A lysine sits in a loop just beyond a leucine-rich helix, putting a positive charge at the rim of an oily patch. It marks one end of a site on a phage protein, where that helix runs beside an exposed strand edge. Here, a 65-residue minibinder against the site was edited by a script, each variant being built on the best design so far, the working design. All structures and binding effects described here were computed, not measured.

Target sequence: MTLLEIKNHLEALNQIAFQLPNGNLVPSHFHVTEVGKIDKNFIDCGGTVRTESVVNFQLWEANDYDHRLHPEKLVSIIELSQRLLKLDENLDIEVEYQDETIQKYNLDINNGVFQLTSKFTDCLAKDNCGIPQEKPKKNLNQLTQPANTCTPNSGCC

Starting binder: GRERFFFFTNSLVYRDRDGNETRFEPGPGETFIERLRFVLEQNPEFTAAERDEVVAAAERAFARQ

In silico complex, binder last:
């Protein structure tokens, strides 16, 4: 979901709700504590250098249980942020929120409720196209070789 | 780089990619909007037109309506 798209959705809403992947809602007294631009420079699993930019929203709740963020207020925060940070409206949105641990989410919408979706993907670039993260302290110093995949991370068992 | 803002109900903080913070907290007898305009005037990255647009957006964001 882009910055332009969330503004369009917010104009049609009378309340804001974010739903976590487990189905629970972010508490209704949440704040948007941060709006930022993140420029990501990385190398993908094919060795290609990539540059991506996203708008990051940080959500957080405190002990002000009566607080409510209304859609028109979030639109105004977004518009201020666009001008202060000189944001392109076509940038995608990333949402950061701490439930048990701090996690980052993609943003979608379903039936007027914003959906926080996992950013974790299979075959991450660091995997050399195939090995999940099963090898962190793999076998310490045991001889039990994990019987490397017959091709490096190409889906060979 | 990354740039970040912090929004709280009663304050605005700008944080640059080096972690330096600029706070838009008004001084005695100063409005938040007056403080914001003054801080933006010190920043060479903003033209006069860009400062006016930011101030107009801030007036909408911190309006009581």
């Amino acid at each position: 979901m882009t910055l332009l798209e969330i503004k369009n959705h917010l104009e049609a809403l009378n309340q804001i709700a974010f739903q976590l992947p487990n189905g629970n809602l972010v508490p209704s007294h949440f704040h948007v504590t941060e709006v930022g631009k993140i420029d990501k420079n990385f190398i993908d699993c094919g060795g290609t250098v990539r540059t991506e930019s996203v708008v990051n929203f940080q959500l957080w709740e405190a002990n002000d249980y009566d607080h409510r963020l209304h859609p028109e207020k979030l639109v105004s925060i977004i518009e201020l942020s666009q001008r202060l940070l000189k944001l392109d409206e076509n940038l995608d949105i990333e949402v950061e929120y701490q439930d048990e641990t701090i996690q980052k989410y993609n943003l979608d919408i379903n039936n007027g409720v914003f959906q926080l979706t996992s950013k974790f993907t299979d075959c991450l670039a660091k995997d050399n196209c195939g090995i999940p993260q099963e090898k962190p302290k793999k076998n310490l110093n045991q001889l039990t070789q994990p019987a490397n995949t017959c091709t490096p991370n190409s889906g060979c068992c | 780089g990354r740039e970040r803002f912090f929004f709280f109900t009663n304050s605005l903080v700008y944080r640059d990619r080096d972690g330096n913070e600029t706070r838009f907290e008004p001084g005695p007898g100063e409005t938040f909007i007056e403080r914001l305009r003054f801080v933006l005037e010190q920043n060479p990255e903003f033209t006069a037109a860009e400062r006016d647009e930011v101030v107009a957006a801030a007036e909408r964001a911190f309006a009581r309506q």

In the starting model, the binder's first strand paired with the target's through backbone hydrogen bonds to T33, V35 and K37. Its second helix lay along the target helix carrying L80 and L84, and binder residues E45, F46 and E50 gathered around the lysine, K86.

## Variant 1: position 46

Replacing F with Y at position 46 left the ranking essentially unchanged. In a binder loop, F46 had rested against target L84 and K86. Tyrosine kept the K86 contact and exchanged the L84 packing for a hydrogen bond to that residue's backbone, apparently an even trade. The working design kept F46.

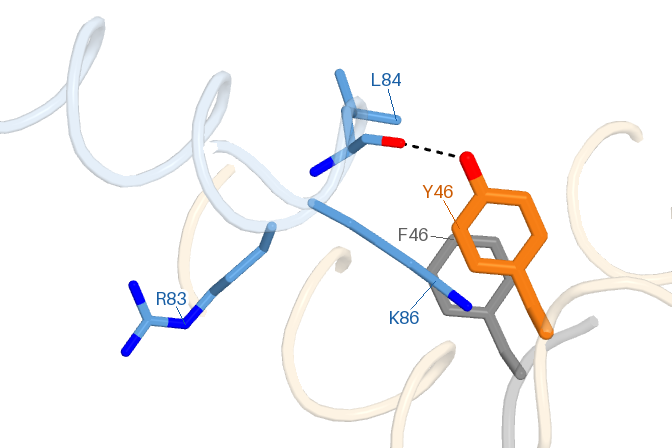
F to Y at position 46 beside target R83, L84 and K86, with the old side chain gray, the new one orange and target residues blue. Dashes in these pictures mark polar contacts in a single prediction; only those that persist from model to model count as bonds in the text.

## Variant 2: positions 57 and 62

A to E at position 57, with F to Y at position 62, made a much poorer predicted binder. Both sit in the binder's second helix, where A57 had lain against target L80 and F62 had grazed K73 and L80. The variant could not be placed reliably. A charged glutamate may fit badly against leucine, though the tyrosine could share the blame. Neither was kept.

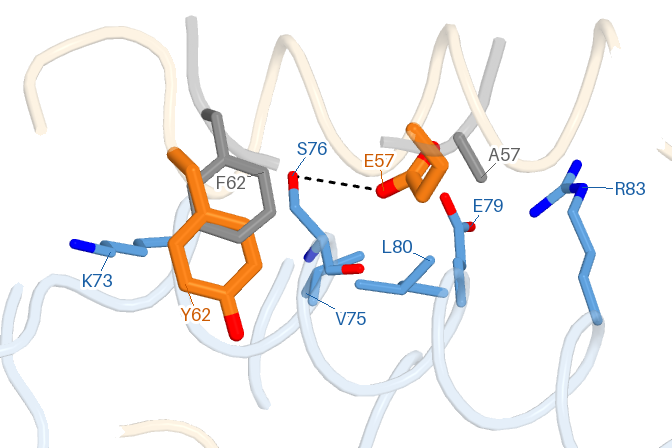
A to E at position 57 and F to Y at position 62, with target K73, S76, E79, L80 and R83.

## Variant 3: positions 5 and 62

The variant with F to N at position 5 and F to L at position 62 ranked far worse and was dropped. Binder F5 had joined the strand pairing at target V35 while its ring touched L84 and L85; F62 was peripheral. No dependable bound arrangement emerged. Asparagine's polar amide may be ill suited to those leucines, but the two replacements were not separated.

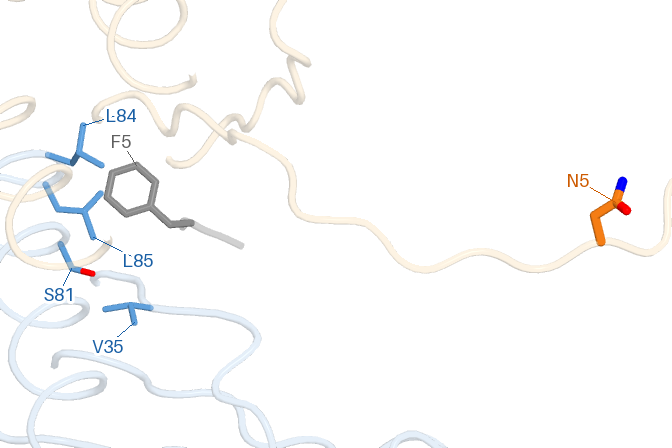
F to N at position 5 near target V35, S81, L84 and L85, with the variant overlaid on the earlier pose.

## Variant 4: positions 45 and 62

Together, E to Q at position 45 and F to L at position 62 were predicted to destabilize the complex. The binder's loop kept its backbone hydrogen bond to target K86, while L62 had no lasting target contact. Elsewhere, binder E3 left target L85, and F7 lost its hold on T33 and V35. Removing a negative charge near K86 or shifting the binder's helix could be responsible. The working design stayed as it was.

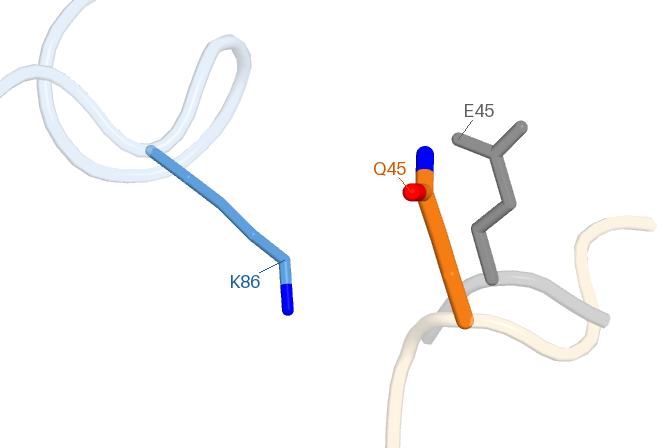
E to Q at position 45, next to target K86.

## Variant 5: position 61

A to L at position 61 ranked better. In the binder's second helix, alanine had touched target S76 and L80 and made a backbone hydrogen bond to K73. Leucine instead settled against K73, S76 and I77, probably covering more nonpolar surface, including the hydrocarbon stem of the lysine. That seems to have outweighed the contacts lost by binder E3, F5 and F7 with target L85, L84 and V35, respectively. L61 entered the working design.

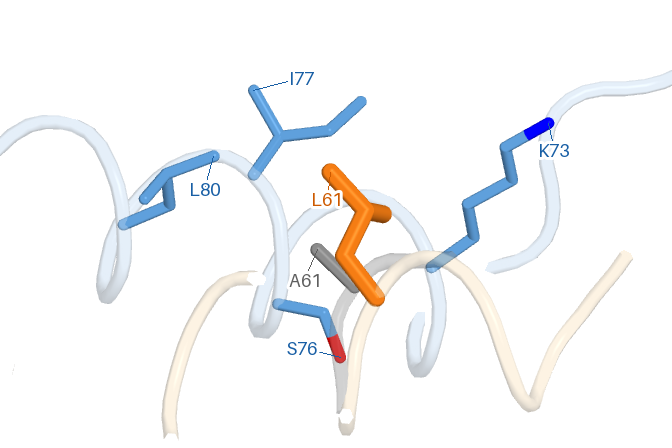
A to L at position 61 among target K73, S76, I77 and L80.

## Variant 6: position 50

Changing E to N at position 50 was predicted to destabilize the complex severely. From the binder's second helix, E50 had formed a salt bridge with target K86. The shorter, neutral asparagine found no stable partner. Binder F5 and F7 regained target L84 and V35, yet the variant still fell far behind, suggesting that the charge pair mattered greatly. E50 stayed.

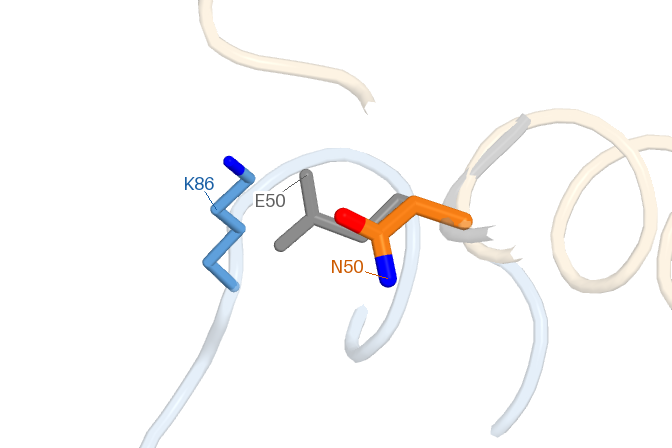
E to N at position 50, with target K86.

## Variant 7: position 46

With F to D at position 46, the design was a far poorer predicted binder. The binder's ring had covered target L84 and K86, and with aspartate the complex had no trustworthy arrangement. An acid near a lysine might sound attractive, but since tyrosine was tolerated, this position probably needs a broad surface to lay against its neighbors. The replacement was discarded.

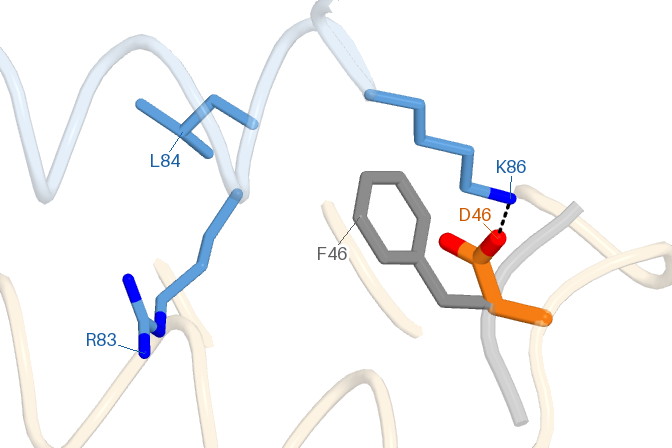
F to D at position 46 near target R83, L84 and K86.

## Variant 8: positions 2 and 64

R to E at position 2 and R to L at position 64 gave a better predicted binder. In the working design, R2 in the first strand only brushed target D39, whereas E2 leaned on I38. Near the end of the binder's helix, R64 had touched target E72 and hydrogen-bonded to S76; L64 lay against E72 and K73. Either new packing or less positive charge near target lysines could explain the gain. Both replacements were carried forward, their shares unresolved.

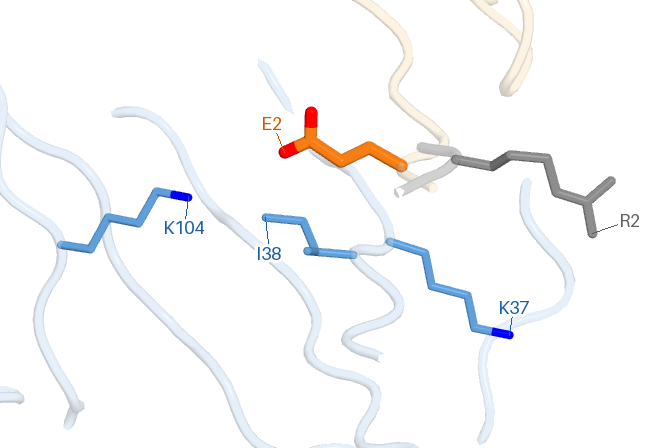
R to E at position 2 near target K37, I38 and K104, with the old binder overlaid on the new pose.

## Variant 9: positions 7 and 15

Combining F to K at position 7 with R to Y at position 15 produced a variant that ranked worse. Binder F7 had bonded to the backbone of target T33 and reached across to I77. Lysine lost both and touched E34 instead. In the binder's second strand, R15 had skimmed target E34, and tyrosine made no persistent contact. Losing the ring's link to the target helix is a plausible, though not isolated, cause. Both were set aside.

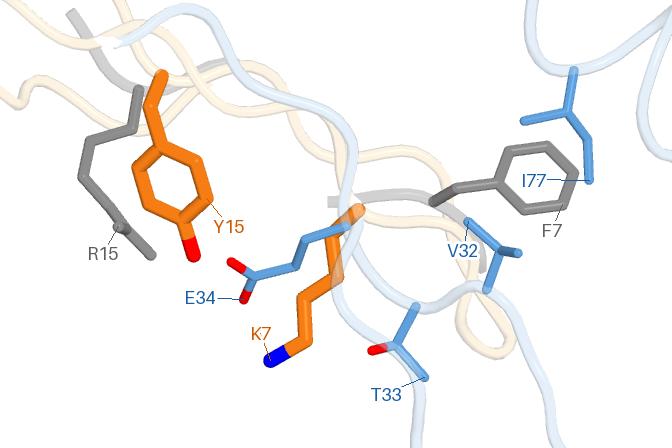
F to K at position 7 and R to Y at position 15, with target V32, T33, E34 and I77.

## Variant 10: positions 7 and 53

F to T at position 7, paired with E to M at position 53, ranked much worse, and neither was adopted. Binder F7 had engaged target T33 and I77, while E53 in the helix made only glancing contact with R83. The variant's position on the target was uncertain. Threonine suits strands but is probably too short to replace the ring; losing an acid near R83 may also have hurt.

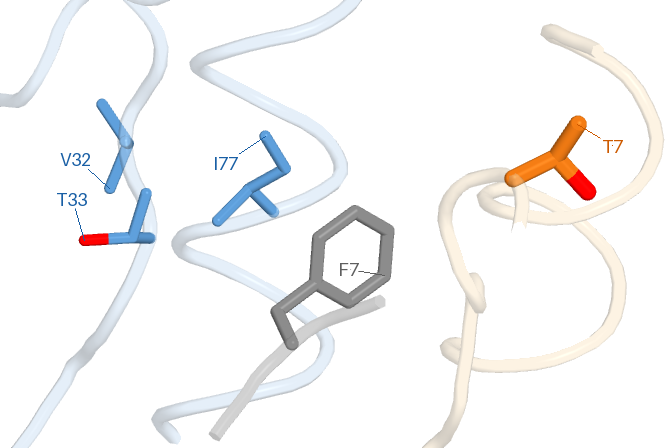
F to T at position 7 near target V32, T33 and I77, with the variant superimposed on the earlier pose.

## Variant 11: positions 5 and 24

F to A at position 5 and F to Y at position 24 were predicted to stabilize the complex greatly. Binder A5 kept the backbone bond to target V35 but gave up the ring's packing against V35, S81 and L85. In the binder's third strand, Y24 lightly touched target L84, where F24 had lacked a steady contact. Binder F7 regained target V35, and R17 came near the like-charged K37.

These contacts do not readily explain so large a gain. Alanine may have relieved crowding without introducing asparagine's polarity, but neither replacement was tested alone. Both joined the working design.

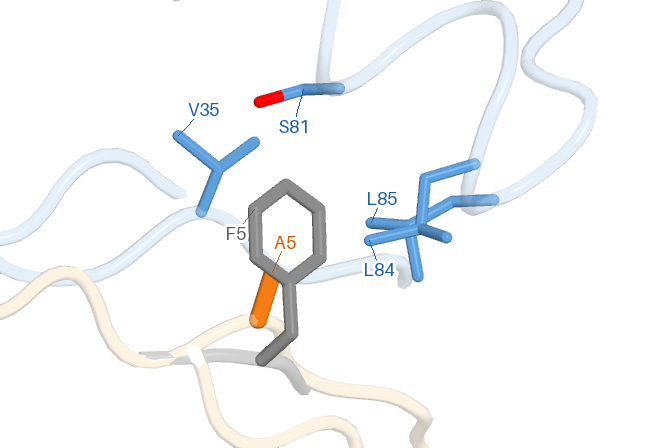
F to A at position 5 among target V35, S81, L84 and L85.

## Variant 12: positions 46 and 47

F to Y at position 46 and T to S at position 47 ranked about level with the working design. This time the binder's tyrosine kept its packing with both target L84 and K86 while adding the hydrogen bond to L84's backbone. Loop position 47 had no regular target contact either way. Even with binder R60 no longer near target R83, there was no evident benefit, and neither replacement was retained.

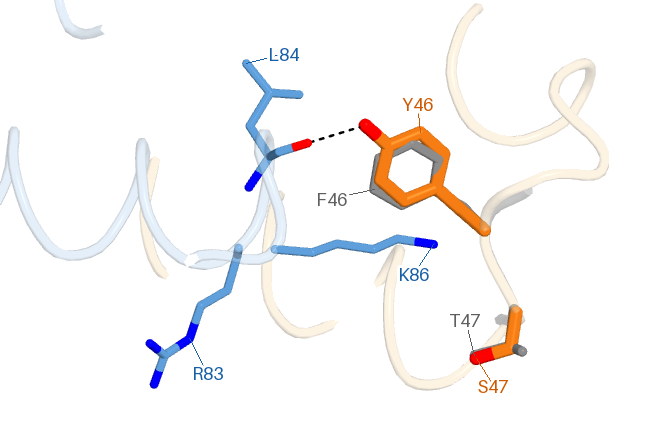
F to Y at position 46 and T to S at position 47, with target R83, L84 and K86.

## Variant 13: positions 45 and 54

Predicted stability hardly moved with E to D at position 45 and V to T at position 54. Binder D45 preserved the charge and the backbone bond to target K86. In the binder's helix, threonine, shaped much like valine, still met target R83 and L84, which may explain the tolerance. Binder R60 again moved away from R83. The working design was unchanged.

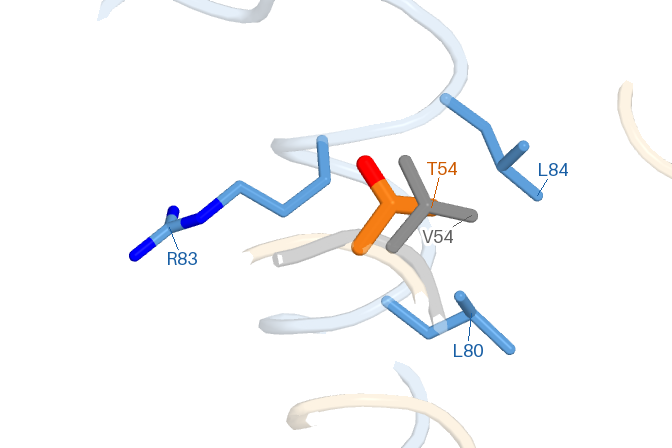
V to T at position 54 beside target L80, R83 and L84.

## Variant 14: positions 12 and 45

L to V at position 12, with E to D at position 45, was neither a better nor a poorer predicted binder. In the binder's second strand, L12 had pressed against target L84, which the shorter valine scarcely reached. Binder Y24 gained contact with L84, perhaps compensating, and D45 maintained the backbone bond to target K86. The pair was not carried forward.

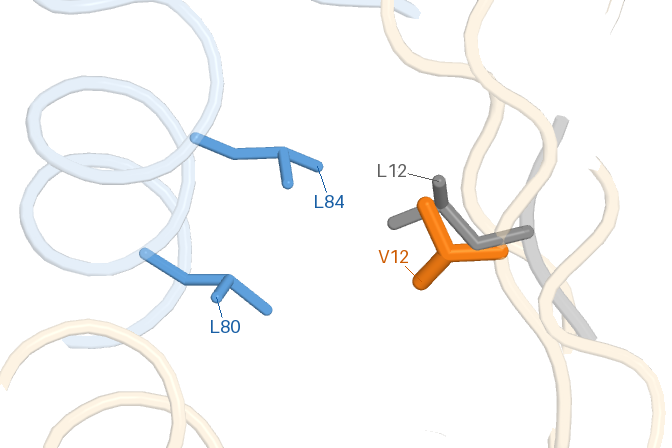
L to V at position 12, with target L80 and L84.

## Variant 15: position 12

On its own, L to V at position 12 also ranked about the same. Again the binder's valine drew back from target L84 and Y24 closed in. This suggests that neighboring side chains can share the job of covering that leucine, and that D45 had made little difference in the previous variant. L12 remained.

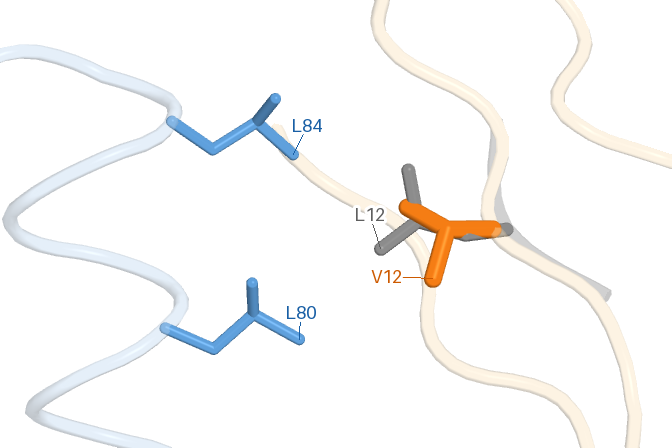
L to V at position 12 near target L80 and L84.

## Variant 16: position 4

R to M at position 4 was predicted to weaken the complex. From the binder's first strand, R4 had formed salt bridges with target E34 and E96, hydrogen-bonded to N56 and lain over G36. Methionine touched E34 and G36 but lost the polar interactions. Its length apparently could not substitute for arginine's charged tip on this acidic surface, so R4 stayed.

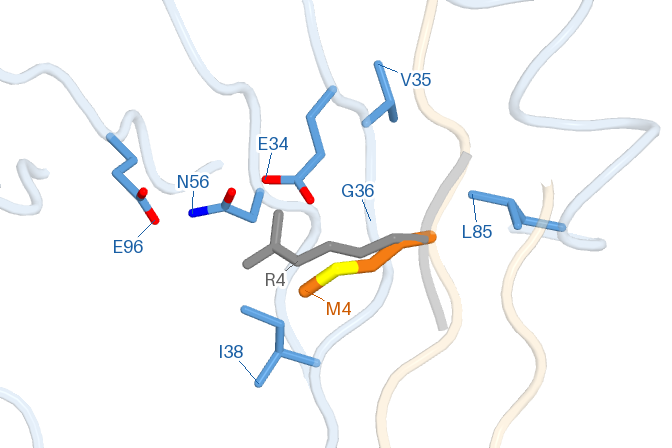
R to M at position 4, with target E34, G36, N56 and E96.

## Variant 17: positions 7 and 46

F to Q at position 7 and F to D at position 46 ranked far worse. Binder F7 had contacted target T33, V35, I77 and L80, and F46 had covered L84 and K86. Without those rings, the prediction settled on no credible placement. Because D46 alone had already caused a large drop, this says little about glutamine itself. Neither was kept.

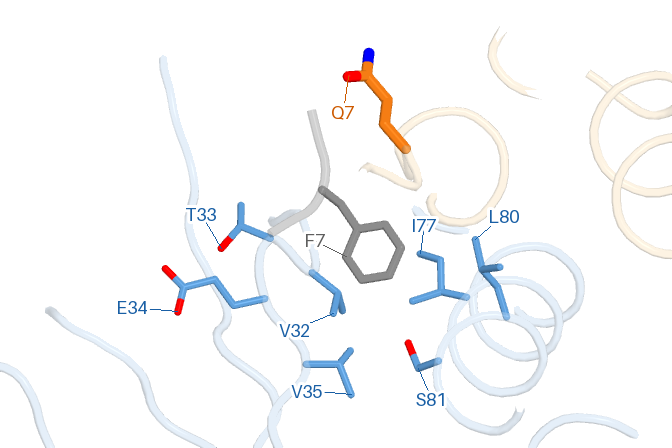
F to Q at position 7 near target T33, V35, I77 and L80, with the variant overlaid on the earlier pose.

## What the target wants

The best design was variant 11, which ranked far better than the start and had a confidently predicted interface. It carried R to E at position 2, F to A at position 5, F to Y at position 24, A to L at position 61 and R to L at position 64.

Final binder: GEERAFFFTNSLVYRDRDGNETRYEPGPGETFIERLRFVLEQNPEFTAAERDEVVAAAERLFALQ

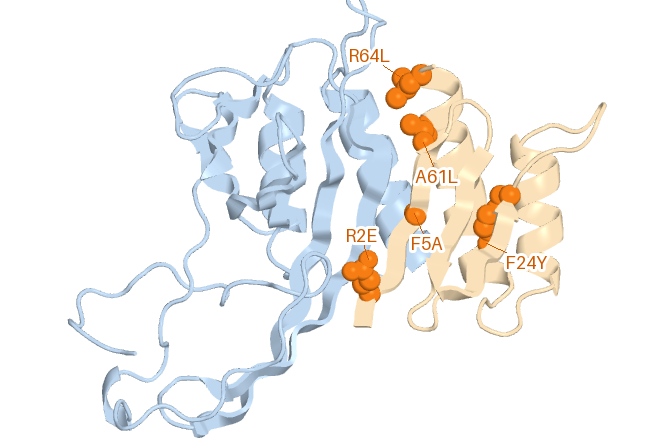
The final complex, with the target pale blue, the binder pale orange and side chains that differ from the start shown as orange spheres.

The predictions favor a binder strand paired with the target's edge from T33 to D39. Along it, they favor arginine at position 4 for target E34, N56 and E96, and phenylalanine at position 7 to reach V35, I77 and L80. Alanine at position 5 did well in the company of Y24.

Along the target helix, they favor leucine at binder position 61, against K73, S76 and I77. L64 and E2 helped as a pair. Around target L84 and K86, the preference is for an aromatic ring at binder position 46 and glutamate at position 50, while positions 12, 45 and 54 tolerated conservative replacements.

The clearest things to avoid are removing the charge at binder position 4 or 50 and putting a small acid at position 46. Polar or charged replacements at positions 5, 7 and 57 also fared poorly in the predictions, though always alongside another change.